# Interface changes in an antibody Fv modelled against a DUF4160 protein

The target is a bacterial DUF4160 domain-containing protein, and the sequence used may be one domain of it. The site combines a glutamate-bearing helical stretch with neighboring loops that present hydrophobic and charged side chains.

Target sequence: MPTISMFYGILILMFFRDNRQHHLPHIHVRYQGEEAAIAIEDGSILGGRIPPKQLKLVQAWIEIHKEALITNWELAVNGEEPFRIPPLQ

Starting Fv: VH: EVQLVESGGGLVQPGGSLRLSCAASGFSRFFSITHWVRQAPGKGLEWVAYILMRISKTSYADSVKGRFTISADTSKNTAYLQMNSLRAEDTAVYYCARYSYGTGTAYAYWGQGTLVTVSS VL: DIQMTQSPSSLSASVGDRVTITCRASQSIGDNLAWYQQKPGKAPKLLIYSADDLASGVPSRFSGSRSGTDFTLTISSLQPEDFATYYCQQSDKRPWTFGQGTKVEIK

This is the structural model for those sequences.
Amino acid sequence: MPTISMFYGILILMFFRDNRQHHLPHIHVRYQGEEAAIAIEDGSILGGRIPPKQLKLVQAWIEIHKEALITNWELAVNGEEPFRIPPLQ
Amino acid sequence: EVQLVESGGGLVQPGGSLRLSCAASGFSRFFSITHWVRQAPGKGLEWVAYILMRISKTSYADSVKGRFTISADTSKNTAYLQMNSLRAEDTAVYYCARYSYGTGTAYAYWGQGTLVTVSS
Amino acid sequence: DIQMTQSPSSLSASVGDRVTITCRASQSIGDNLAWYQQKPGKAPKLLIYSADDLASGVPSRFSGSRSGTDFTLTISSLQPEDFATYYCQQSDKRPWTFGQGTKVEIK
Repeated sequence: MPTISMFYGILILMFFRDNRQHHLPHIHVRYQGEEAAIAIEDGSILGGRIPPKQLKLVQAWIEIHKEALITNWELAVNGEEPFRIPPLQ
Repeated sequence: EVQLVESGGGLVQPGGSLRLSCAASGFSRFFSITHWVRQAPGKGLEWVAYILMRISKTSYADSVKGRFTISADTSKNTAYLQMNSLRAEDTAVYYCARYSYGTGTAYAYWGQGTLVTVSS
Repeated sequence: DIQMTQSPSSLSASVGDRVTITCRASQSIGDNLAWYQQKPGKAPKLLIYSADDLASGVPSRFSGSRSGTDFTLTISSLQPEDFATYYCQQSDKRPWTFGQGTKVEIK
């Protein structure tokens, strides 16, 4: 799975998977054995969980980099390699 | 209201050039990638190219590489297809198409098409 | 390239008939398959995405299904407005490819 960023022990991944659900633009987030899928548009959890503090950090990062995340998602769904995005500072 | 409008088709001789436009309106900024799909008269559909407009990332079908160039003007939400060295087999209706939020990679939106005829 | 083989190439049916169109992928594409309807002189219209999800505004008589690399579009009760050509399309791997089409004629 392509890693597109990492900060404060939080790993951000992006990949497109065909499944029987709507294919909302999203990222996968991993933190200390926990994982969540998070919507790019509004930062809502689509599945799984991570601790509330880390969720807030991810949501802030999504807002800062929303255009880049949308671009990466469009690349991924068209079979192109997503690029790395700067970590939250 | 969402719309895609193609323009620029016409009659051209082999070896000639045409530039097609696909003007988009009413779309969310999240789905700016634009595809061109063509259909020869009485035939099926063929993917031609796409552009991810924000970063001008492009991809082309092998049949058009080196002859067609896709570009965009993001301020006008418009994609362009520059077609050079046209051949008779390029004769087709050219559609632009876009994804919708939540439909994955399916073309939820299509223009009405513009006809390109390459004939002596 | 992934080849999409549609069957049949054409069919004639009466209003009210159940119509089935199949599409076979030359390799696994998961659920990355769409169905389109195209009427003469018009652009294609999305019917089904992700193999079996009905697009917005599409009548419920249309449905899709998958068995391995075999995909099916079903019209449960054919209506006069369903006269059209139908195409499947894979979006799993570039280049995106379409089936050759199925023309449905209404008697």

All structures and outcomes here are computed, and none rests on a binding measurement. Numbering is sequential along each chain; H: and L: mark the antibody's heavy and light chains, and unprefixed residues belong to the target. Each step is built on and compared with the template, the best design so far.

Initially, CDR-H1 and CDR-H2 lie along the helical stretch from Glu67 to Asn78, while CDR-L3 meets Asn78 and Glu80. CDR-H3 reaches Leu24, Pro25, Glu41 and Val77, and the other light-chain loops approach Arg20 and His23.

## The helical face and the Arg20 edge

Step 1 combines H:T105S, L:D52R and L:D53N and is predicted to be neutral, so the template stays. In CDR-H3, serine trades threonine's packing against Val77 for a hydrogen bond to Arg17. In CDR-L2, L:Asn53 is peripheral, and L:Arg52 replaces a salt bridge to Arg20 with a close approach of like charges, suggesting that this bridge contributes little.

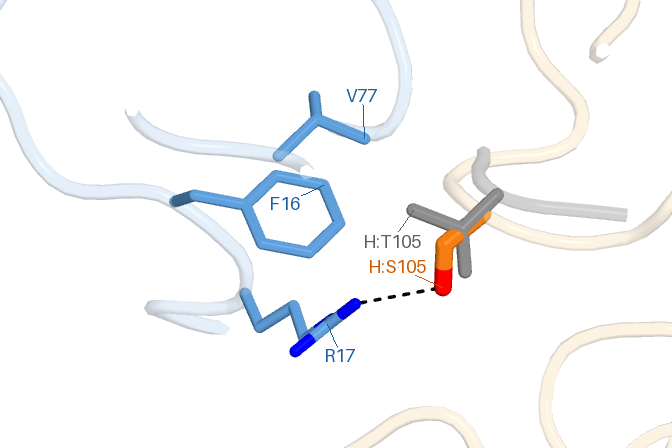
H:T105S near Phe16, Arg17 and Val77, with the old side chain gray, the new one orange and target residues blue. These views use one predicted model apiece and draw its polar contacts as dashes; a bond that most other predictions lack is treated as absent in the text.

Step 2, with H:R29P, H:F30Y, H:Y101V and L:N32A, gives a predicted loss and is dropped. In the template, H:Arg29 pairs with Glu67, H:Phe30 rests on Glu41 and Ile70, and H:Tyr101 covers Leu24 and Pro25 while hydrogen-bonding to Glu41. The variant cannot be placed reliably, but the short valine probably cannot replace that tyrosine.

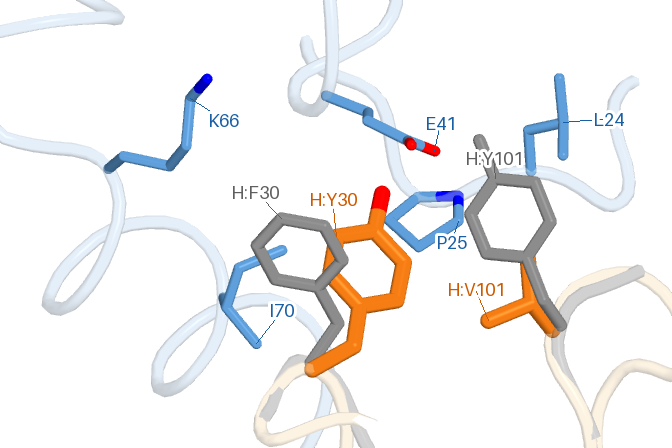
H:F30Y and H:Y101V with target Leu24, Pro25, Glu41 and Ile70.

In step 3, H:F31S, H:L52G and H:G104A are computed to be strongly unfavorable and are not kept. H:Phe31 had packed against Pro25 and Trp73, and H:Leu52 against Thr71, Glu74 and Leu75. No dependable arrangement emerges, so the loss of hydrophobic surface is only a likely explanation.

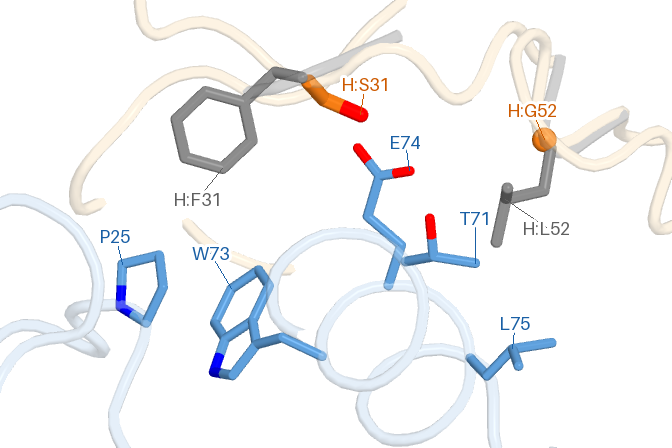
H:F31S and H:L52G laid onto the template's pose, beside target Pro25, Trp73, Glu74 and Leu75.

Step 4 introduces H:G102M and L:D31E, and the modelled interaction is essentially unchanged, as is the template. The longer acid in CDR-L1 preserves the salt bridge to Arg20 and adds packing. Methionine in CDR-H3 only grazes His23 and Leu24, as glycine does.

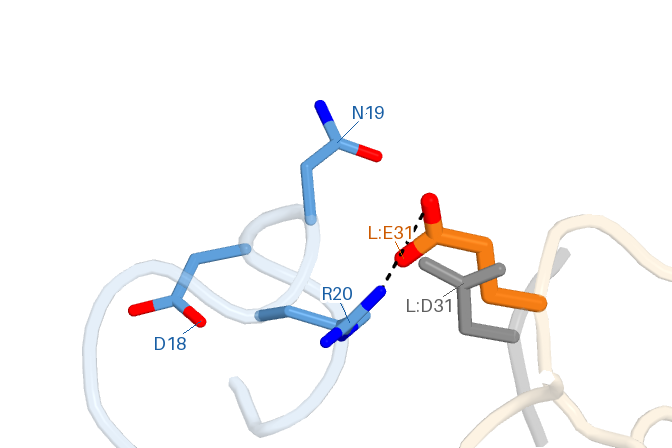
L:D31E beside target Asp18, Asn19 and Arg20.

With H:I33S and L:R94E in step 5, the modelled interaction gets much weaker, and the pair is discarded. H:Ile33 had lain against Glu74, while L:Arg94 in CDR-L3 had bonded to the Asn78 backbone and paired with Glu80. The new geometry is uncertain, but an acid facing Glu80 plausibly repels it, and serine offers less packing surface.

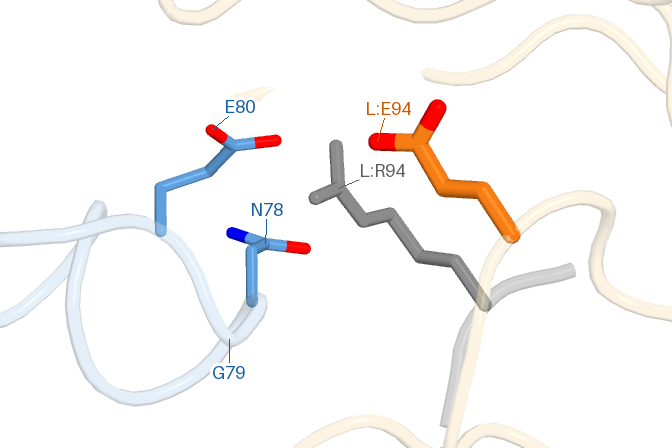
L:R94E with target Asn78, Gly79 and Glu80.

Step 6 pairs L:D31E with L:Y49S, to no appreciable predicted effect, and neither is retained. Framework position L:49 has no stable target contact with either side chain. This time L:Glu31 merely brushes Arg20, again implying that salt bridges at this edge are dispensable.

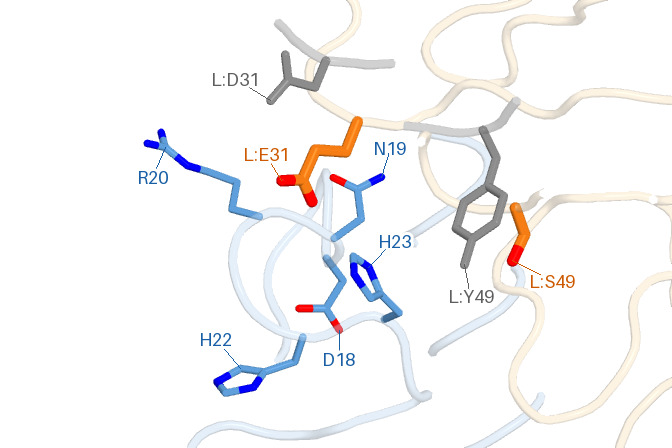
L:D31E and L:Y49S with target Asp18, Arg20, His22 and His23.

## The Glu80 flank and the heavy-chain loops

Step 7 makes H:S59M, H:G104T, L:I29Y and L:R94Y, a set predicted to be deleterious and left behind. Of the replaced residues, only L:Arg94 has substantial target contacts. Tyrosine cannot reproduce its salt bridge to Glu80, although the lack of a trustworthy model leaves the cause open.

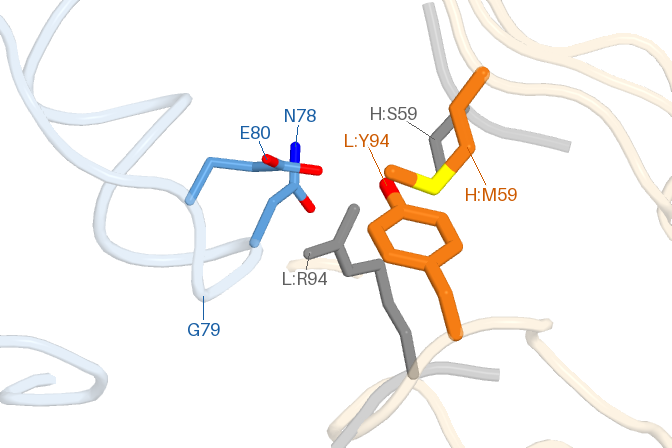
L:R94Y and H:S59M near target Asn78, Gly79 and Glu80.

H:F30Y and H:G102L, in step 8, are computed to be neutral, and the template stands. Tyrosine keeps the ring contact with Ile70 but not with Glu41, and leucine just skims His23. This tolerance suggests that H:F30Y is not the main liability in step 2.

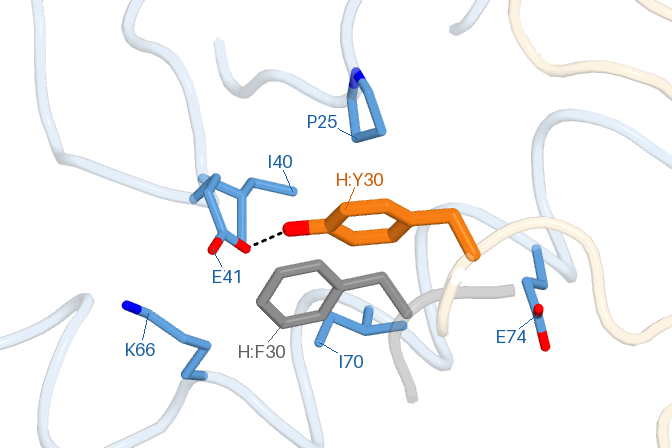
H:F30Y among target Pro25, Ile40, Glu41 and Ile70.

Step 9 brings H:S32N, H:S59K, H:G104S and L:N32G, with neither a predicted gain nor a loss, and none is adopted. Position H:32 bonds to Glu74 through its backbone, so that contact survives the change. H:Lys59 now touches Glu80, and H:Ser104 meets Phe16 and bonds to the His23 backbone, yet these extra contacts bring no net benefit.

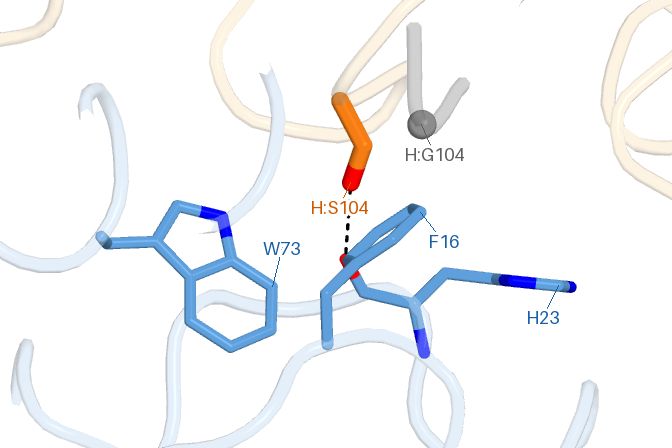
H:G104S with target Phe16, His23 and Trp73.

For H:L52W and H:K57Y in step 10, the result is a large predicted loss, and the template is kept. Both original CDR-H2 residues lie on Leu75, and H:Lys57 also pairs with Glu80. The variant has no well-defined placement; tryptophan may be too bulky against the helix, and tyrosine removes a complementary charge.

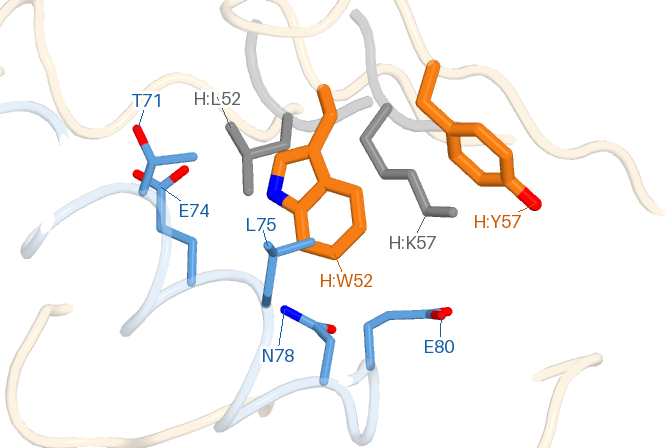
H:L52W and H:K57Y facing target Thr71, Glu74, Leu75 and Glu80.

Step 11 applies H:R54P, H:G102R and L:R94K, which are computed to be unfavorable and are set aside. H:Arg54 had formed a salt bridge with Glu67 and a hydrogen bond with Thr71. Proline can supply neither and may distort CDR-H2, though the modelled complex is too uncertain to confirm this.

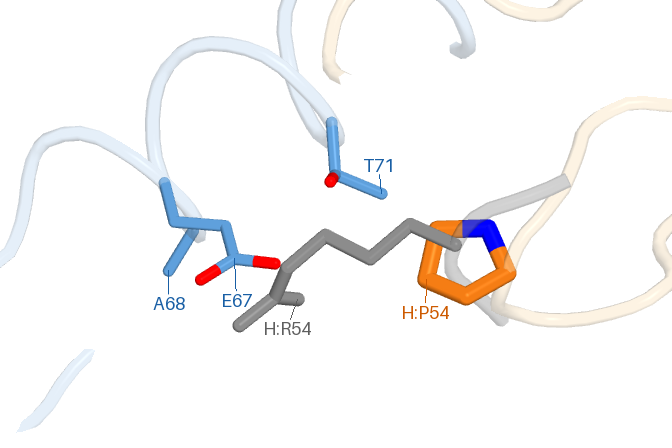
H:R54P beside target Glu67, Ala68 and Thr71.

## The surface around Glu74, Val77 and Phe16

In step 12, with H:R29H, H:F30V, H:L52M and L:N32V, the modelled interaction gets stronger, and all four enter the template. H:His29 exchanges the Glu67 salt bridge for a hydrogen bond to Glu41, and H:Val30 gives up the packing of the phenyl ring. H:Met52 still covers Glu74 and Leu75, while L:Val32 lightly touches Arg17. Elsewhere, H:Arg54 reaches Ile70 and L:Asp92 pairs with Arg17. These mixed shifts do not single out a cause.

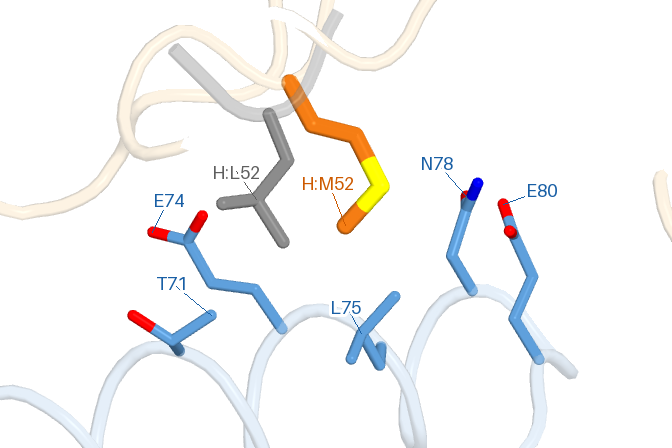
H:L52M with target Thr71, Glu74, Leu75 and Asn78.

Step 13 adds H:V30F, H:I33T and H:T105P, for a predicted gain that makes this the new template. The restored phenylalanine lies against Ile70. H:Thr33 offers Glu74 a hydrogen bond where isoleucine offered only packing, which should suit a carboxylate. The ring of H:Pro105 contacts Phe16 as well as Val77 and may stiffen CDR-H3. Any of the three could contribute.

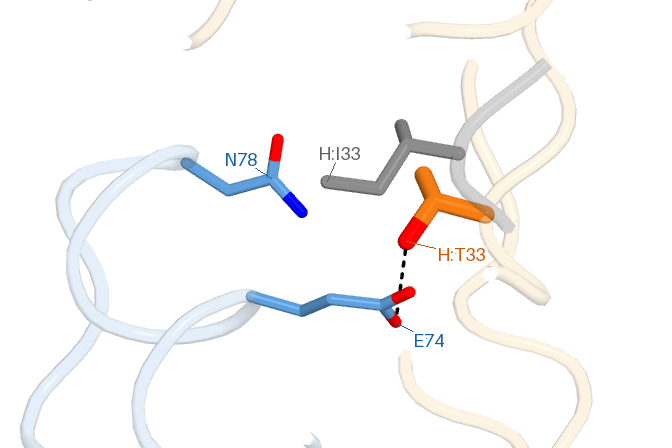
H:I33T next to target Glu74 and Asn78.

Step 14, comprising H:P105T and L:S50T, is predicted to be deleterious and is not carried forward. H:Thr105 keeps Val77 but loses Phe16, from which L:Val32 also withdraws. New packing of L:Thr50 on His23 and a salt bridge from L:Asp31 to Arg20 do not compensate. Covering Phe16 appears useful, although the light-chain change may share responsibility.

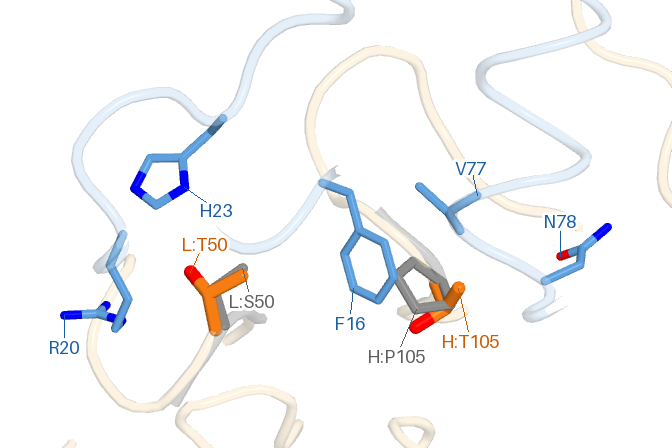
H:P105T and L:S50T with target Phe16, Arg20, His23 and Val77.

H:M52L and L:R94K in step 15 are predicted to be neutral, leaving the template as it is. Leucine covers Glu74 and Leu75 much as methionine does. Lysine loses the bond to the Asn78 backbone but retains the Glu80 salt bridge, so positive charge seems to be what matters at L:94. The loss in step 11 thus more probably comes from its heavy-chain changes.

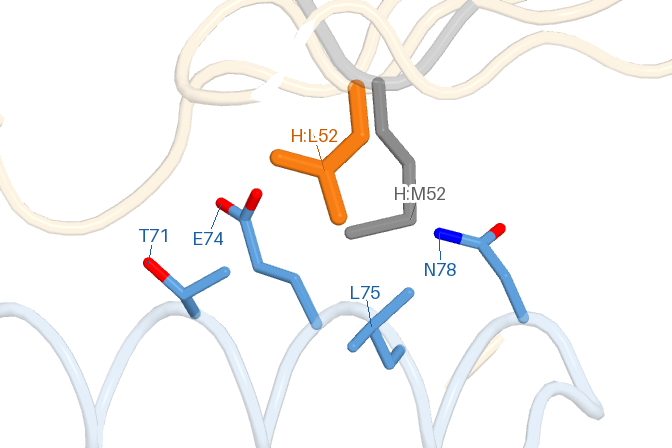
H:M52L against target Thr71, Glu74, Leu75 and Asn78.

Step 16 introduces H:Y50S and H:G104W; the modelled interaction gets weaker, and both are dropped. Serine in CDR-H2 abandons tyrosine's packing on Asn78 and its hydrogen bond to Glu80. Tryptophan spreads over Phe16, Asn19, His23, Trp73 and Val77, but H:Pro105 loses Val77 and L:Val32 loses Phe16. The large ring may therefore partly displace existing contacts.

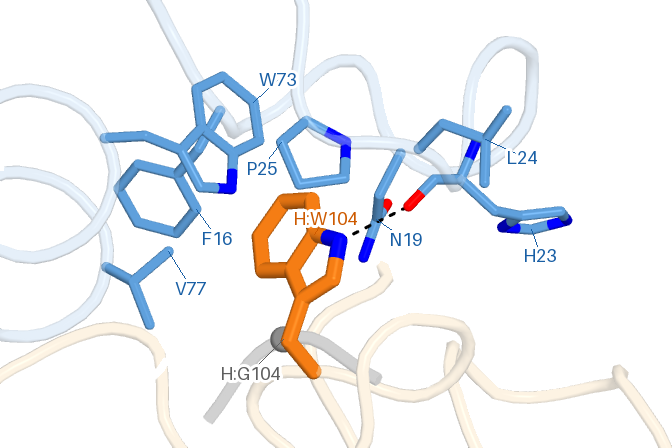
H:G104W among target Phe16, Asn19, His23, Trp73 and Val77.

In step 17, H:T33V, H:I55V, L:S91A and L:D92E produce a large predicted loss and are not retained. H:Val33 resembles threonine in shape but cannot hydrogen-bond to Glu74 through its side chain, and the shortened H:Val55 hardly reaches Thr71. In CDR-L3, the backbone bonds and salt bridge to Arg17 disappear. Several conservative changes thus erode both chains' contacts, and their effects cannot be separated.

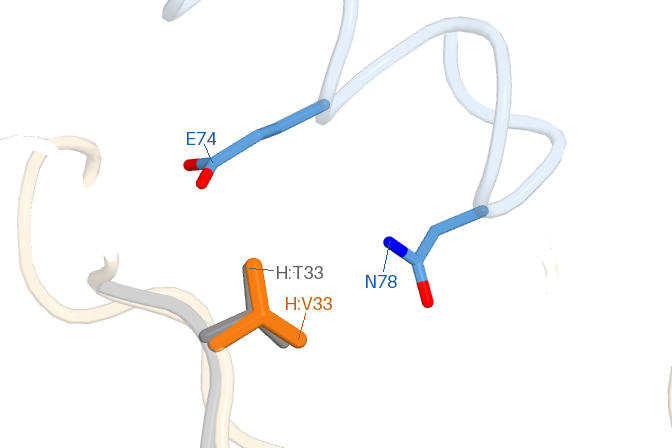
H:T33V next to target Glu74 and Asn78.

Step 18 combines H:F31Y with H:G102S and is computed to be favorable, so both join the template. H:Phe31 by now only grazes Glu74, whereas tyrosine packs against Trp73 and Val77 and hydrogen-bonds to Trp73. Nearby, H:His29 gains Ile70, and H:Phe30 gains Pro25 and Ile40. H:Ser102 remains marginal, which points to better seating of CDR-H1, although neither change is tested alone.

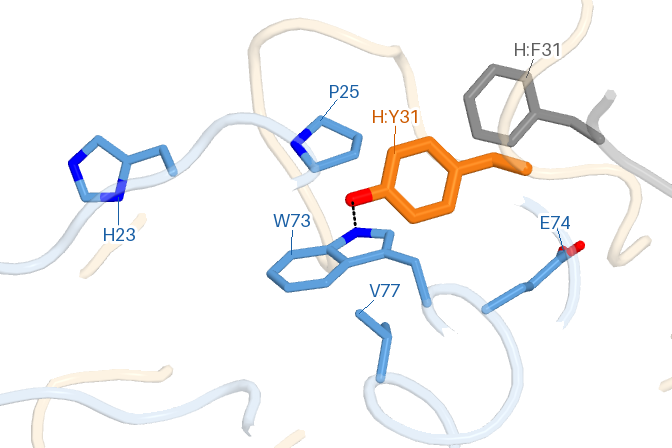
H:F31Y with target Pro25, Trp73, Glu74 and Val77.

## The interface as a whole

The best design is that of step 18, which differs from the start by H:R29H, H:F31Y, H:I33T, H:L52M, H:G102S, H:T105P and L:N32V. Its predicted gain over the start is large, and its interface is modelled with moderate confidence.

Final Fv: VH: EVQLVESGGGLVQPGGSLRLSCAASGFSHFYSTTHWVRQAPGKGLEWVAYIMMRISKTSYADSVKGRFTISADTSKNTAYLQMNSLRAEDTAVYYCARYSYSTGPAYAYWGQGTLVTVSS VL: DIQMTQSPSSLSASVGDRVTITCRASQSIGDVLAWYQQKPGKAPKLLIYSADDLASGVPSRFSGSRSGTDFTLTISSLQPEDFATYYCQQSDKRPWTFGQGTKVEIK

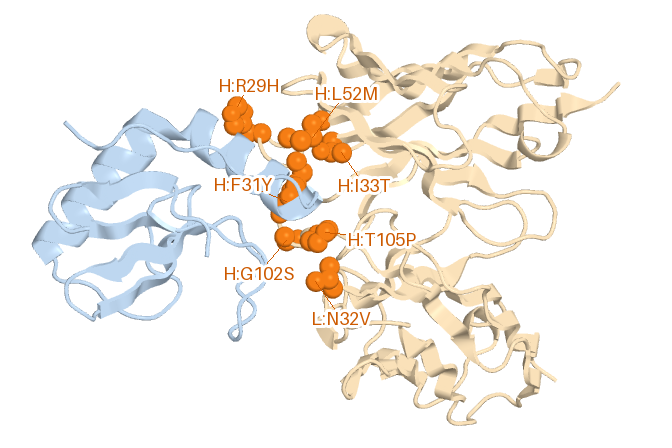
The final complex, with the target pale blue, the Fv pale orange and side chains that differ from the start as orange spheres.

Because every step alters several residues, preferences at single positions are inferences. At the center, the predictions favor aromatic rings at H:30, against Pro25, Ile40 and Ile70, and at H:31, where tyrosine meets Trp73 and Val77. They also favor threonine at H:33 for hydrogen bonding to Glu74 and Asn78, leucine or methionine at H:52 over Leu75, and proline at H:105 against Phe16 and Val77. The tyrosines at H:50 and H:101, which combine packing with hydrogen bonds to glutamates, appear worth keeping.

Around this center, the predictions favor complementary charge: H:Arg54 at Glu67, H:Lys57 and a basic L:94 at Glu80, and L:Asp92 at Arg17. Salt bridges to Arg20 and hydrophobic bulk at H:102 seem to offer little. The predictions disfavor designs that remove positive charge near Glu80, put glycine or tryptophan at H:52, replace the aromatic residues at H:31, H:50 or H:101 with small ones, or give up the polar contacts to Glu74 and Arg17 together.